# Designing a minibinder against an archaeal MoaD/ThiS family protein

A phenylalanine on a beta strand, with arginines for neighbours, marks the binding site on our target, a MoaD/ThiS family protein from Archaea. The binder is an 86-residue miniprotein that meets the site with its second and third helices. Every structure and every effect on binding here is computed, not measured.

Target sequence: MLVKVRAFAQFREILGKEMDMNIPEGSTVLSLLRSIGASSPAFREQAFAGSGGPNDYILLMINRKRIDPLNDLSILLNEGDELAIFPPVAGG

Starting binder: DKIFKILKKKFKKVRKKIKKLAGELFDEDLEDAIDIRYDHISEFIEKKRKEDPGISDEELLSYINEMLAQLIQYLKNMIEEKRKEQ

A model of the two together, with the target as the first chain:
């Protein structure tokens, strides 16, 4: 299935402004983030904690609605969904 | 809650400022960047009050003002990138 990834701030330098990703049916937010990290070592280094999930520094939206990176990573993705990835604001 | 009233007022001003600066370039990327930061700062305030129940409003406002300054600069940079794409 095809999904879109929108990146912001330093993640734009790493991933580009937006990209399309072809991922397996039944993929979750977590599996999409891992697929991005597999194709981008720089993203993986910045976005993932040593626990194998994204660190709590990143901010996520699915279809322009915020999701919680600690509790919502098991959300199933659908064809045509958009993930937006933001770093936190500096200083906080 | 005074702090959240101030935060809401500050974000209304930020949104107006950015819409004016961006003009026709104001899009869902800029709107989403504003909205995600409002949620993030709101959660930050709640977390700080849990960790330090005695934190003063002045200290919370200091954090908020620093975060807003960084957000405004980031949004201005996004607008400049969009202008270069035109």
């Amino acid at each position: 299935m095809l999904v879109k990834v929108r990146a912001f701030a330093q993640f734009r330098e790493i991933l580009g402004k937006e990209m399309d990703m072809n991922i397996p049916e039944g993929s979750t937010v977590l599996s999409l983030l891992r697929s991005i990290g597999a194709s981008s070592p720089a993203f993986r280094e910045q976005a993932f904690a040593g626990s194998g999930g994204p660190n709590d520094y990143i901010l996520l939206m699915i279809n322009r609605k915020r999701i919680d990176p600690l509790n919502d990573l098991s959300i199933l993705l659908n064809e045509g969904d958009e993930l937006a990835i933001f770093p936190p604001v500096a200083g906080g | 809650d005074k702090i959240f009233k101030i935060l809401k007022k500050k974000f209304k001003k930020v949104r107006k400022k950015i819409k004016k600066l961006a003009g026709e370039l104001f899009d869902e990327d800029l709107e989403d960047a504003i909205d995600i930061r409002y949620d993030h700062i709101s959660e930050f305030i709640e977390k700080k009050r849990k960790e330090d129940p005695g934190i003063s409003d002045e200290e919370l406002l200091s954090y908020i003002n620093e975060m807003l300054a960084q957000l405004i600069q980031y949004l201005k940079n996004m607008i400049e990138e969009k202008r270069k794409e035109q």

Each trial changes the binder and compares the variant with the parent sequence, meaning the best design so far.

## Trial 1

Q: Binder Glu28 forms a salt bridge with target Arg64, and Asp32 with target Arg6 and Arg64. On helix 3, Tyr74 touches target Phe8 and Ala9. Do you think Glu28Arg, Asp32Asn and Tyr74Pro together push predicted affinity up or down?

A: Down, and the model finds no reliable pose. Two acids facing arginines are gone, and proline tends to break helices, but the blame cannot be divided.

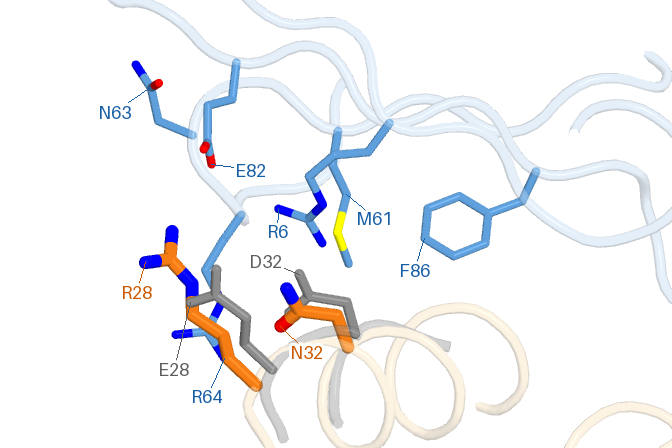
Asp32Asn and Glu28Arg overlaid on the parent's pose, with old side chains gray, new ones orange and target residues, including Arg6 and Arg64, blue. Only one of the repeated predictions is pictured each time, with dashes for its possible hydrogen bonds; only those that persist from model to model count as bonds in the text.

## Trial 2

Q: On helix 2, binder Glu28 pairs with target Arg64, while Asp29 pairs with target Arg6 and Arg12 and touches Phe8. Binder Lys82 lies near the like-charged target Lys17. Rank Glu28Asp, Asp29Ile and Lys82Tyr together against the parent sequence: which is predicted to bind more strongly?

A: The parent sequence. The variant's placement is uncertain. Isoleucine cannot replace the salt bridges of Asp29, which is one possible cause.

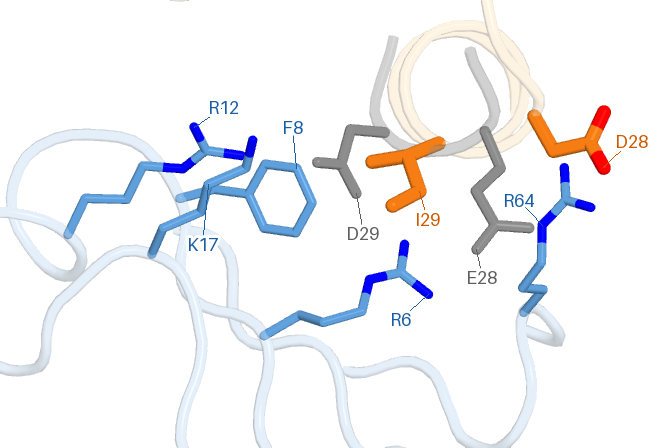
Asp29Ile and Glu28Asp overlaid on the parent's pose, near target Arg6, Phe8, Arg12 and Arg64.

## Trial 3

Q: Binder Ala33, on helix 2, only grazes target Phe86. Is predicted binding enhanced by Ala33Met?

A: Yes, enhanced. Methionine rests against both target Phe8 and Phe86. Its long, flexible, nonpolar side chain probably fills space beside the rings that alanine leaves empty. Ala33Met joins the parent sequence.

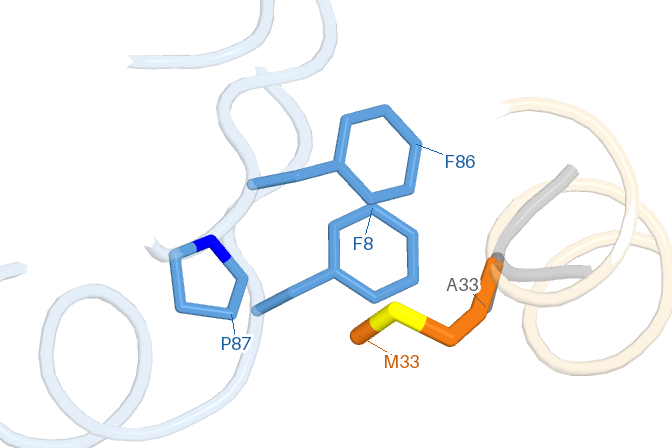
Ala33Met with target Phe8, Phe86 and Pro87.

## Trial 4

Q: Binder Asp32 bridges target Arg6 and Arg64 and also touches Met61 and Phe86. In your view, does Asp32Glu raise or lower predicted affinity?

A: It lowers it sharply, leaving no dependable pose. The charge is the same, so length is the likely problem: one extra methylene may carry the carboxylate out of position between the arginines.

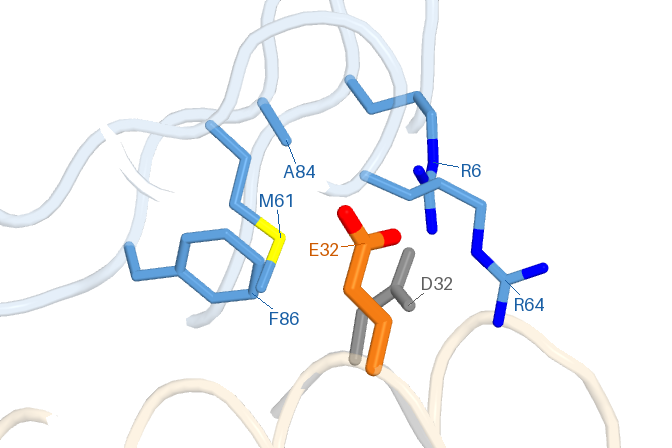
Asp32Glu overlaid on the parent's pose, among target Arg6, Met61, Arg64 and Phe86.

## Trial 5

Q: Binder Asp29 pairs with target Arg6 and Arg12, and Glu43, farther along helix 2, with target Arg66. Which ranks higher for predicted binding, the parent sequence or Asp29Ser with Glu43Gln?

A: The parent sequence, by far. The model cannot settle where the variant sits. Both changes neutralize an acid facing arginine, and either or both could be responsible.

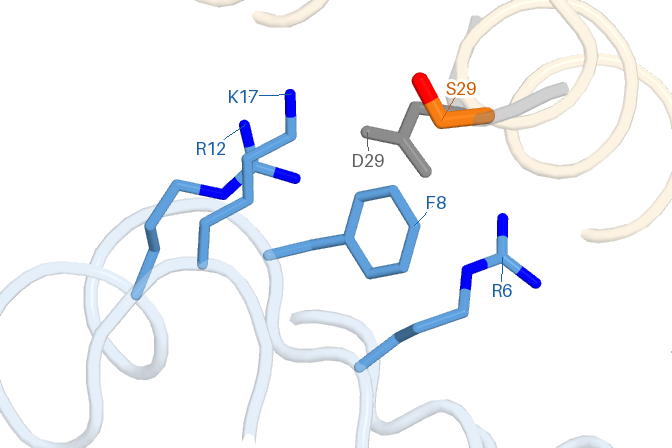
Asp29Ser overlaid on the parent's pose, near target Arg6, Phe8 and Arg12.

## Trial 6

Q: Binder Met78, on helix 3, lies against target Phe8. Does Met78Phe enhance predicted binding?

A: No, it diminishes it. The new ring touches target Phe8 and Arg12, and binder Lys82 is no longer close to target Lys17. Both sound helpful, so the contacts do not explain the loss. Flexible methionine may simply fit better.

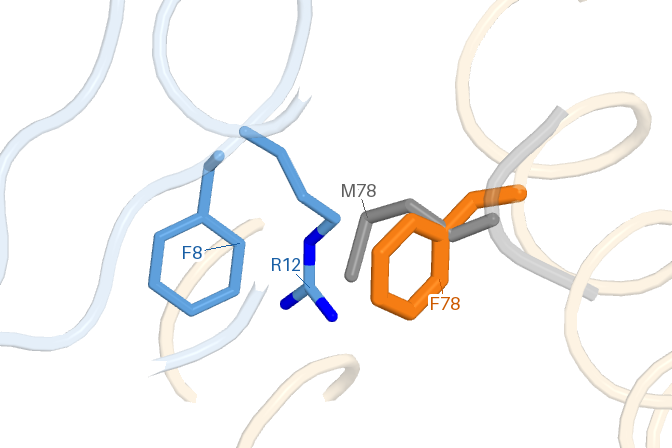
Met78Phe with target Phe8 and Arg12.

## Trial 7

Q: Binder Asp29 touches target Phe8 as well as pairing with Arg6 and Arg12. Which way do you expect Asp29Phe to move predicted affinity?

A: Far down, with no trustworthy pose. This trial isolates position 29, and it suggests that a ring offered to target Phe8 cannot make up for losing a small acid beside the arginines.

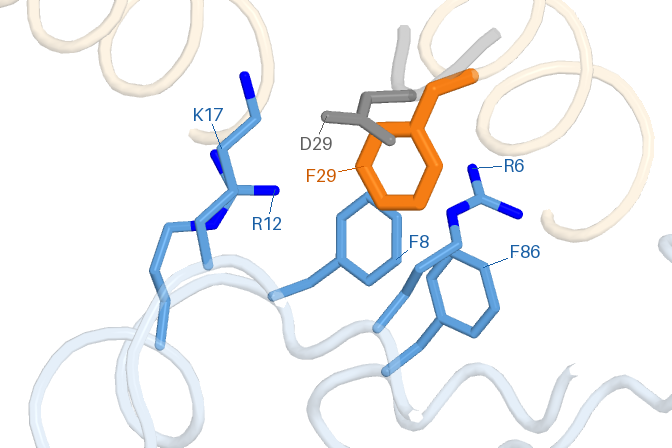
Asp29Phe overlaid on the parent's pose, near target Arg6, Phe8 and Arg12.

## Trial 8

Q: Binder Ile36, on helix 2, nestles among target Leu59, Met61, Arg66 and Phe86. Gln70, on helix 3, hydrogen-bonds to the backbone of target Ala90. Rank Ile36Met with Gln70Leu against the parent sequence: which is predicted to bind more strongly?

A: The parent sequence, by a wide margin. The variant has no clear placement. Methionine may lack the branched shape this patch suits, and leucine's side chain cannot hydrogen-bond, but the two effects are not separated.

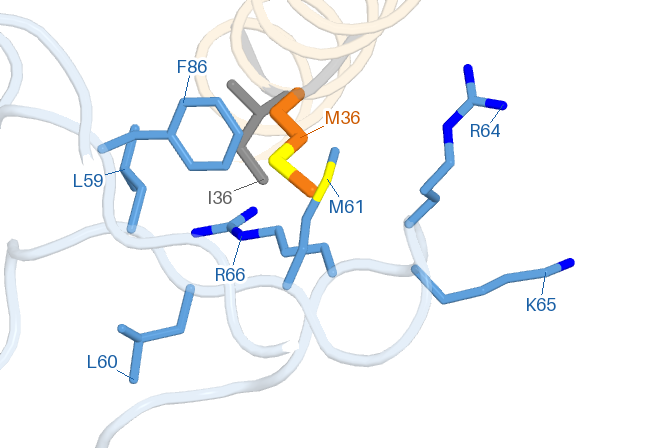
Ile36Met overlaid on the parent's pose, among target Leu59, Met61, Arg66 and Phe86.

## Trial 9

Q: Binder Asp29 pairs with target Arg6 and Arg12, while Met67, on helix 3, touches Val89 in the target's tail. Is predicted binding enhanced by Asp29Trp with Met67Lys?

A: No, it is greatly diminished, and the pose is unresolved. Tryptophan probably shares the problem of phenylalanine at position 29. Placing a charge beside target Val89 may add to the cost.

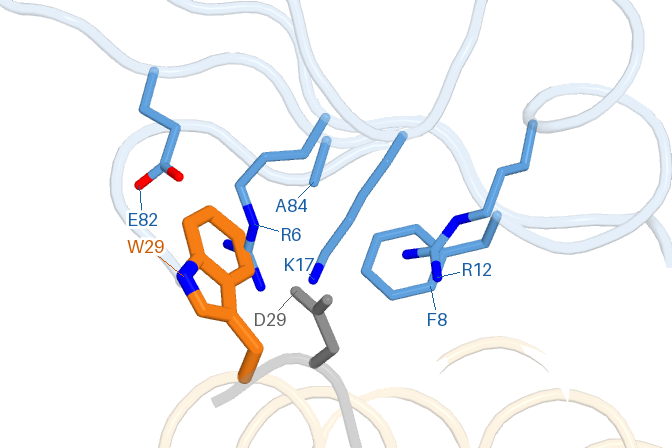
Asp29Trp overlaid on the parent's pose, near target Arg6, Phe8 and Arg12.

## Trial 10

Q: Binder Met33 covers target Phe8 and Phe86, Glu43 pairs with target Arg66, and Met67 touches target Val89. Would you say Met33Arg, Glu43Gln and Met67Gln together push predicted affinity up or down?

A: Steeply down, with no reliable pose. Two nonpolar side chains become polar and an acid loses its charge. Each is a plausible cause.

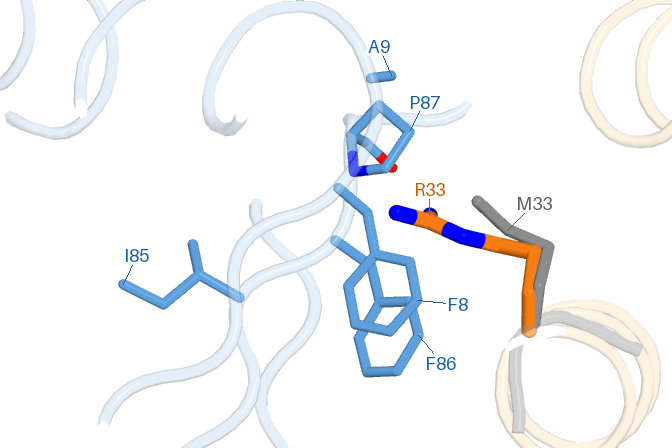
Met33Arg overlaid on the parent's pose, near target Phe8, Phe86 and Pro87.

## Trial 11

Q: Binder Asp32 pairs with target Arg6 and Arg64, and Glu43 with target Arg66. Set Asp32Arg with Glu43Lys against the parent sequence: which is predicted to bind more strongly?

A: The parent sequence, by far. The model cannot place the variant with any certainty. Both charges are reversed in front of arginines, which probably turns attraction into repulsion.

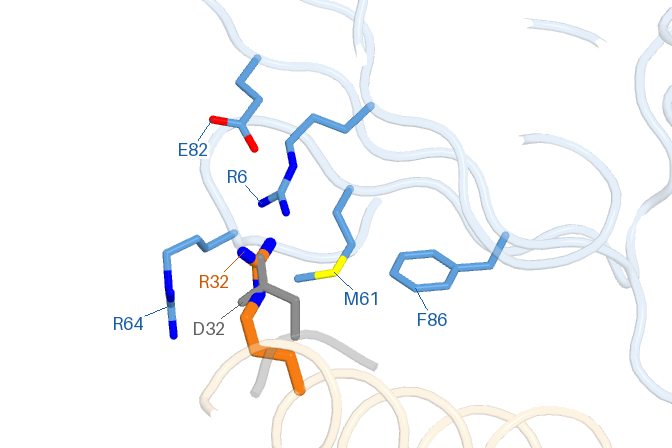
Asp32Arg with target Arg6, Met61, Arg64 and Phe86.

## Trial 12

Q: Binder Glu28 forms a salt bridge with target Arg64, while Asp35, also on helix 2, has no lasting contact with the target. Does Glu28Arg with Asp35Asn enhance predicted binding?

A: Yes, it does. Binder Arg28 forms a salt bridge with target Glu82 and lies against target Arg6 and Arg64 despite their like charge. Asn35 still makes no lasting contact. The new bridge may outweigh the repulsion, though neither change is tested alone. The result also suggests that the loss in trial 1 came from the other two changes there. Both changes join the parent sequence.

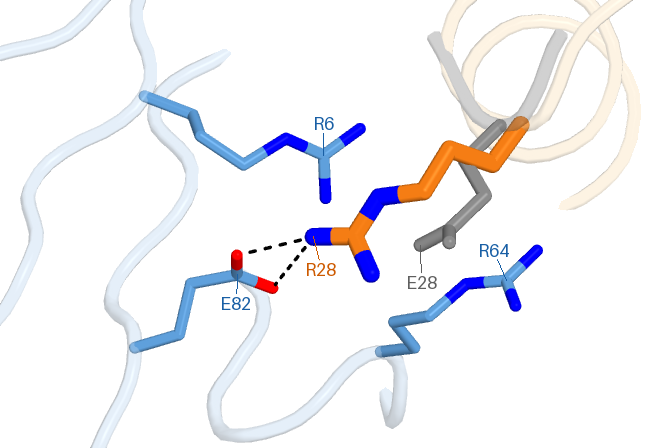
Glu28Arg with target Arg6, Arg64 and Glu82.

## Trial 13

Q: Binder Arg37, on helix 2, hydrogen-bonds to the backbone of target Pro87 and touches Val89. Binder Leu30 and Glu66 have no consistent target contacts. What is your guess for Leu30Phe, Arg37Gln and Glu66Lys together: does predicted affinity go up or down?

A: Up, by a lot. Gln37 hydrogen-bonds to the backbones of both target Pro87 and Val89, binder Lys66 touches target Gly91, and Phe30 has no consistent contact. Binder His40 gains a hydrogen bond to the backbone of target Val89, Ile41 meets that valine, and Tyr63 reaches target Gly91. Binder Glu31 loses its bridge to target Arg64.

The target's tail seems to settle more fully between the helices, although no single change can take the credit. All three join the parent sequence.

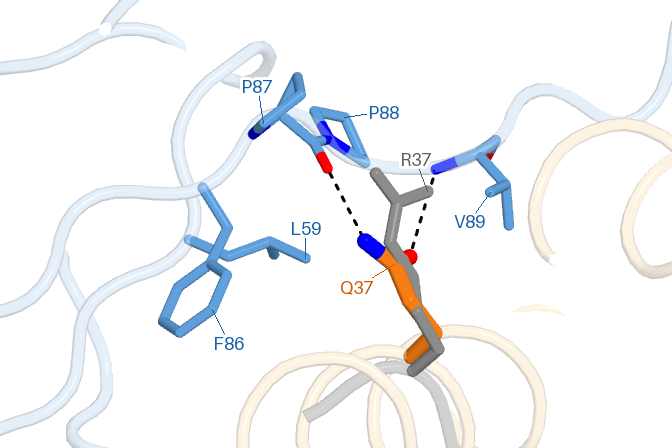
Arg37Gln with target Pro87, Pro88 and Val89.

## Trial 14

Q: Binder His40 touches target Leu59, Pro88 and Val89 and hydrogen-bonds to that valine's backbone. Tyr74 lies against target Ala9, Pro87 and Val89, and Glu85 pairs with target Lys17. Which ranks higher for predicted binding, the parent sequence or the variant with His40Val, Tyr74Arg and Glu85Phe?

A: The parent sequence. Binder Val40 loses hold of target Val89, and Phe85 loses the salt bridge. Arg74 hydrogen-bonds to the backbones of target Pro87 and Pro88 but leaves Ala9. Gains elsewhere, including a bridge from binder Asp39 to target Arg66, apparently do not cover the losses.

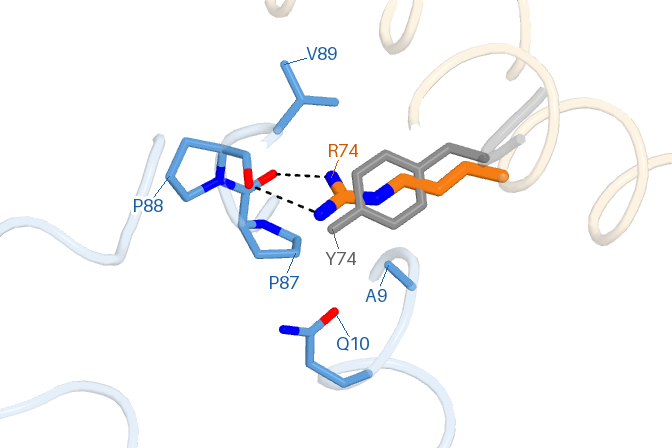
Tyr74Arg with target Ala9, Pro87, Pro88 and Val89.

## Trial 15

Q: Binder Gln37 hydrogen-bonds to the backbones of target Pro87 and Val89. Is predicted binding enhanced by Gln37Trp?

A: No, it is greatly diminished. Tryptophan touches target Leu59 and Val89 but makes neither hydrogen bond. Binder His40, Ile41 and Tyr63 also lose contact with target Pro88, Val89 and Gly91, respectively. The bulky ring probably displaces the tail that glutamine helps to hold.

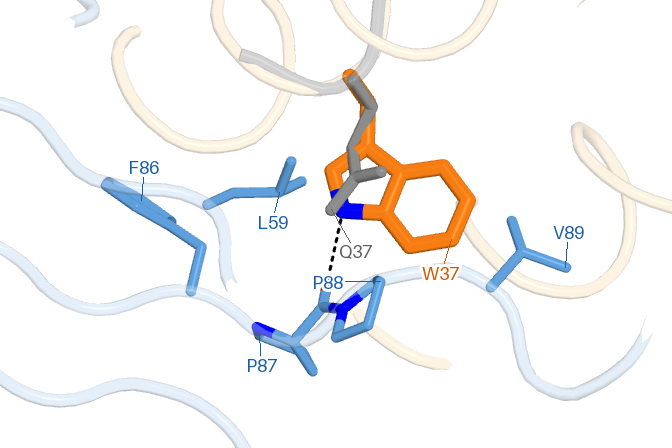
Gln37Trp with target Leu59, Pro87, Pro88 and Val89.

## Trial 16

Q: Binder Asp29 now pairs with target Arg6 and touches Phe8, while His40 contacts target Leu59, Pro88 and Val89. Do you think Asp29Gln with His40Asp moves predicted affinity up or down?

A: Down. Gln29 keeps target Phe8 and hydrogen-bonds to Arg12, but loses the Arg6 bridge. Asp40 keeps target Leu59 and gains a bridge to Arg66, but releases Pro88 and Val89. Binder Tyr63 and Met67 lose target Gly91, and Gln70 loses its hydrogen bond to target Ala90. The new bridge seems a poor trade for these losses.

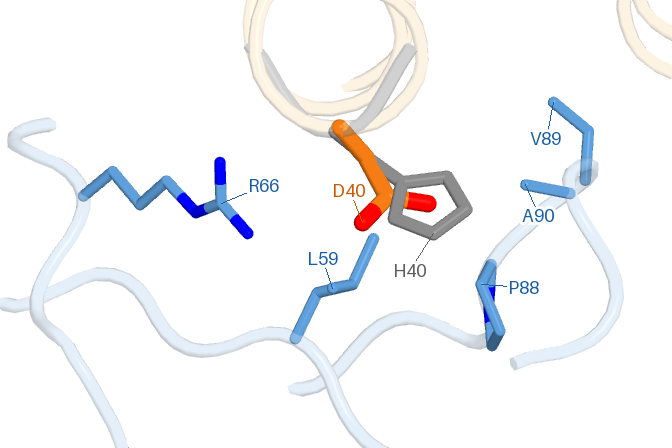
His40Asp with target Leu59, Arg66, Pro88 and Val89.

## What this target wants from a binder

The best design comes from trial 13 and carries Glu28Arg, Leu30Phe, Ala33Met, Asp35Asn, Arg37Gln and Glu66Lys. It is predicted to bind far better than the starting binder, and its interface is modelled with confidence.

Final binder: DKIFKILKKKFKKVRKKIKKLAGELFDRDFEDMINIQYDHISEFIEKKRKEDPGISDEELLSYINKMLAQLIQYLKNMIEEKRKEQ

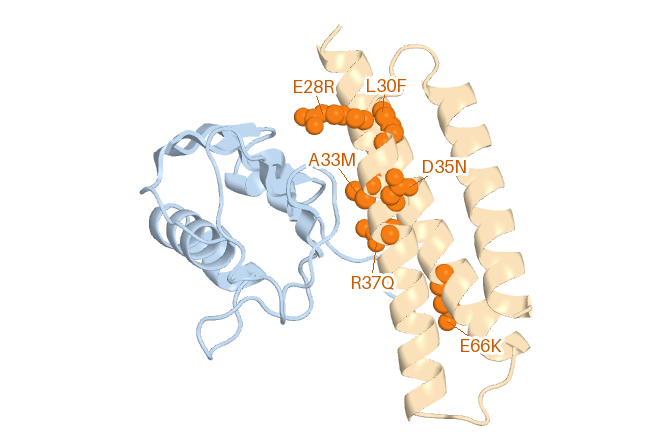
The final complex, with the target pale blue, the binder pale orange and the side chains that differ from the start as orange spheres.

The predictions favor aspartate at binder positions 29 and 32, facing target Arg6 and, for position 32, Arg64. Every variant that replaces either fares worse, even with glutamate at 32. Binder Glu43 opposite target Arg66, and Arg28 reaching target Glu82, also appear favorable, though both are tested only alongside other changes.

For the nonpolar patch, the predictions favor flexible methionine at binder positions 33 and 78 against target Phe8, with Met33 also covering target Phe86. Binder Ile36 fits beside target Leu59 and Met61, though it is never changed alone.

Along the target's tail, from Pro87 to Gly91, the predictions favor backbone hydrogen bonds from binder Gln37, His40 and Gln70, supported by packing from Met67 and Tyr74. They argue against aromatic rings at binder positions 29 and 78, tryptophan at 37, removing or reversing the acids at 29, 32 and 43, and giving up contact with the tail to gain a salt bridge.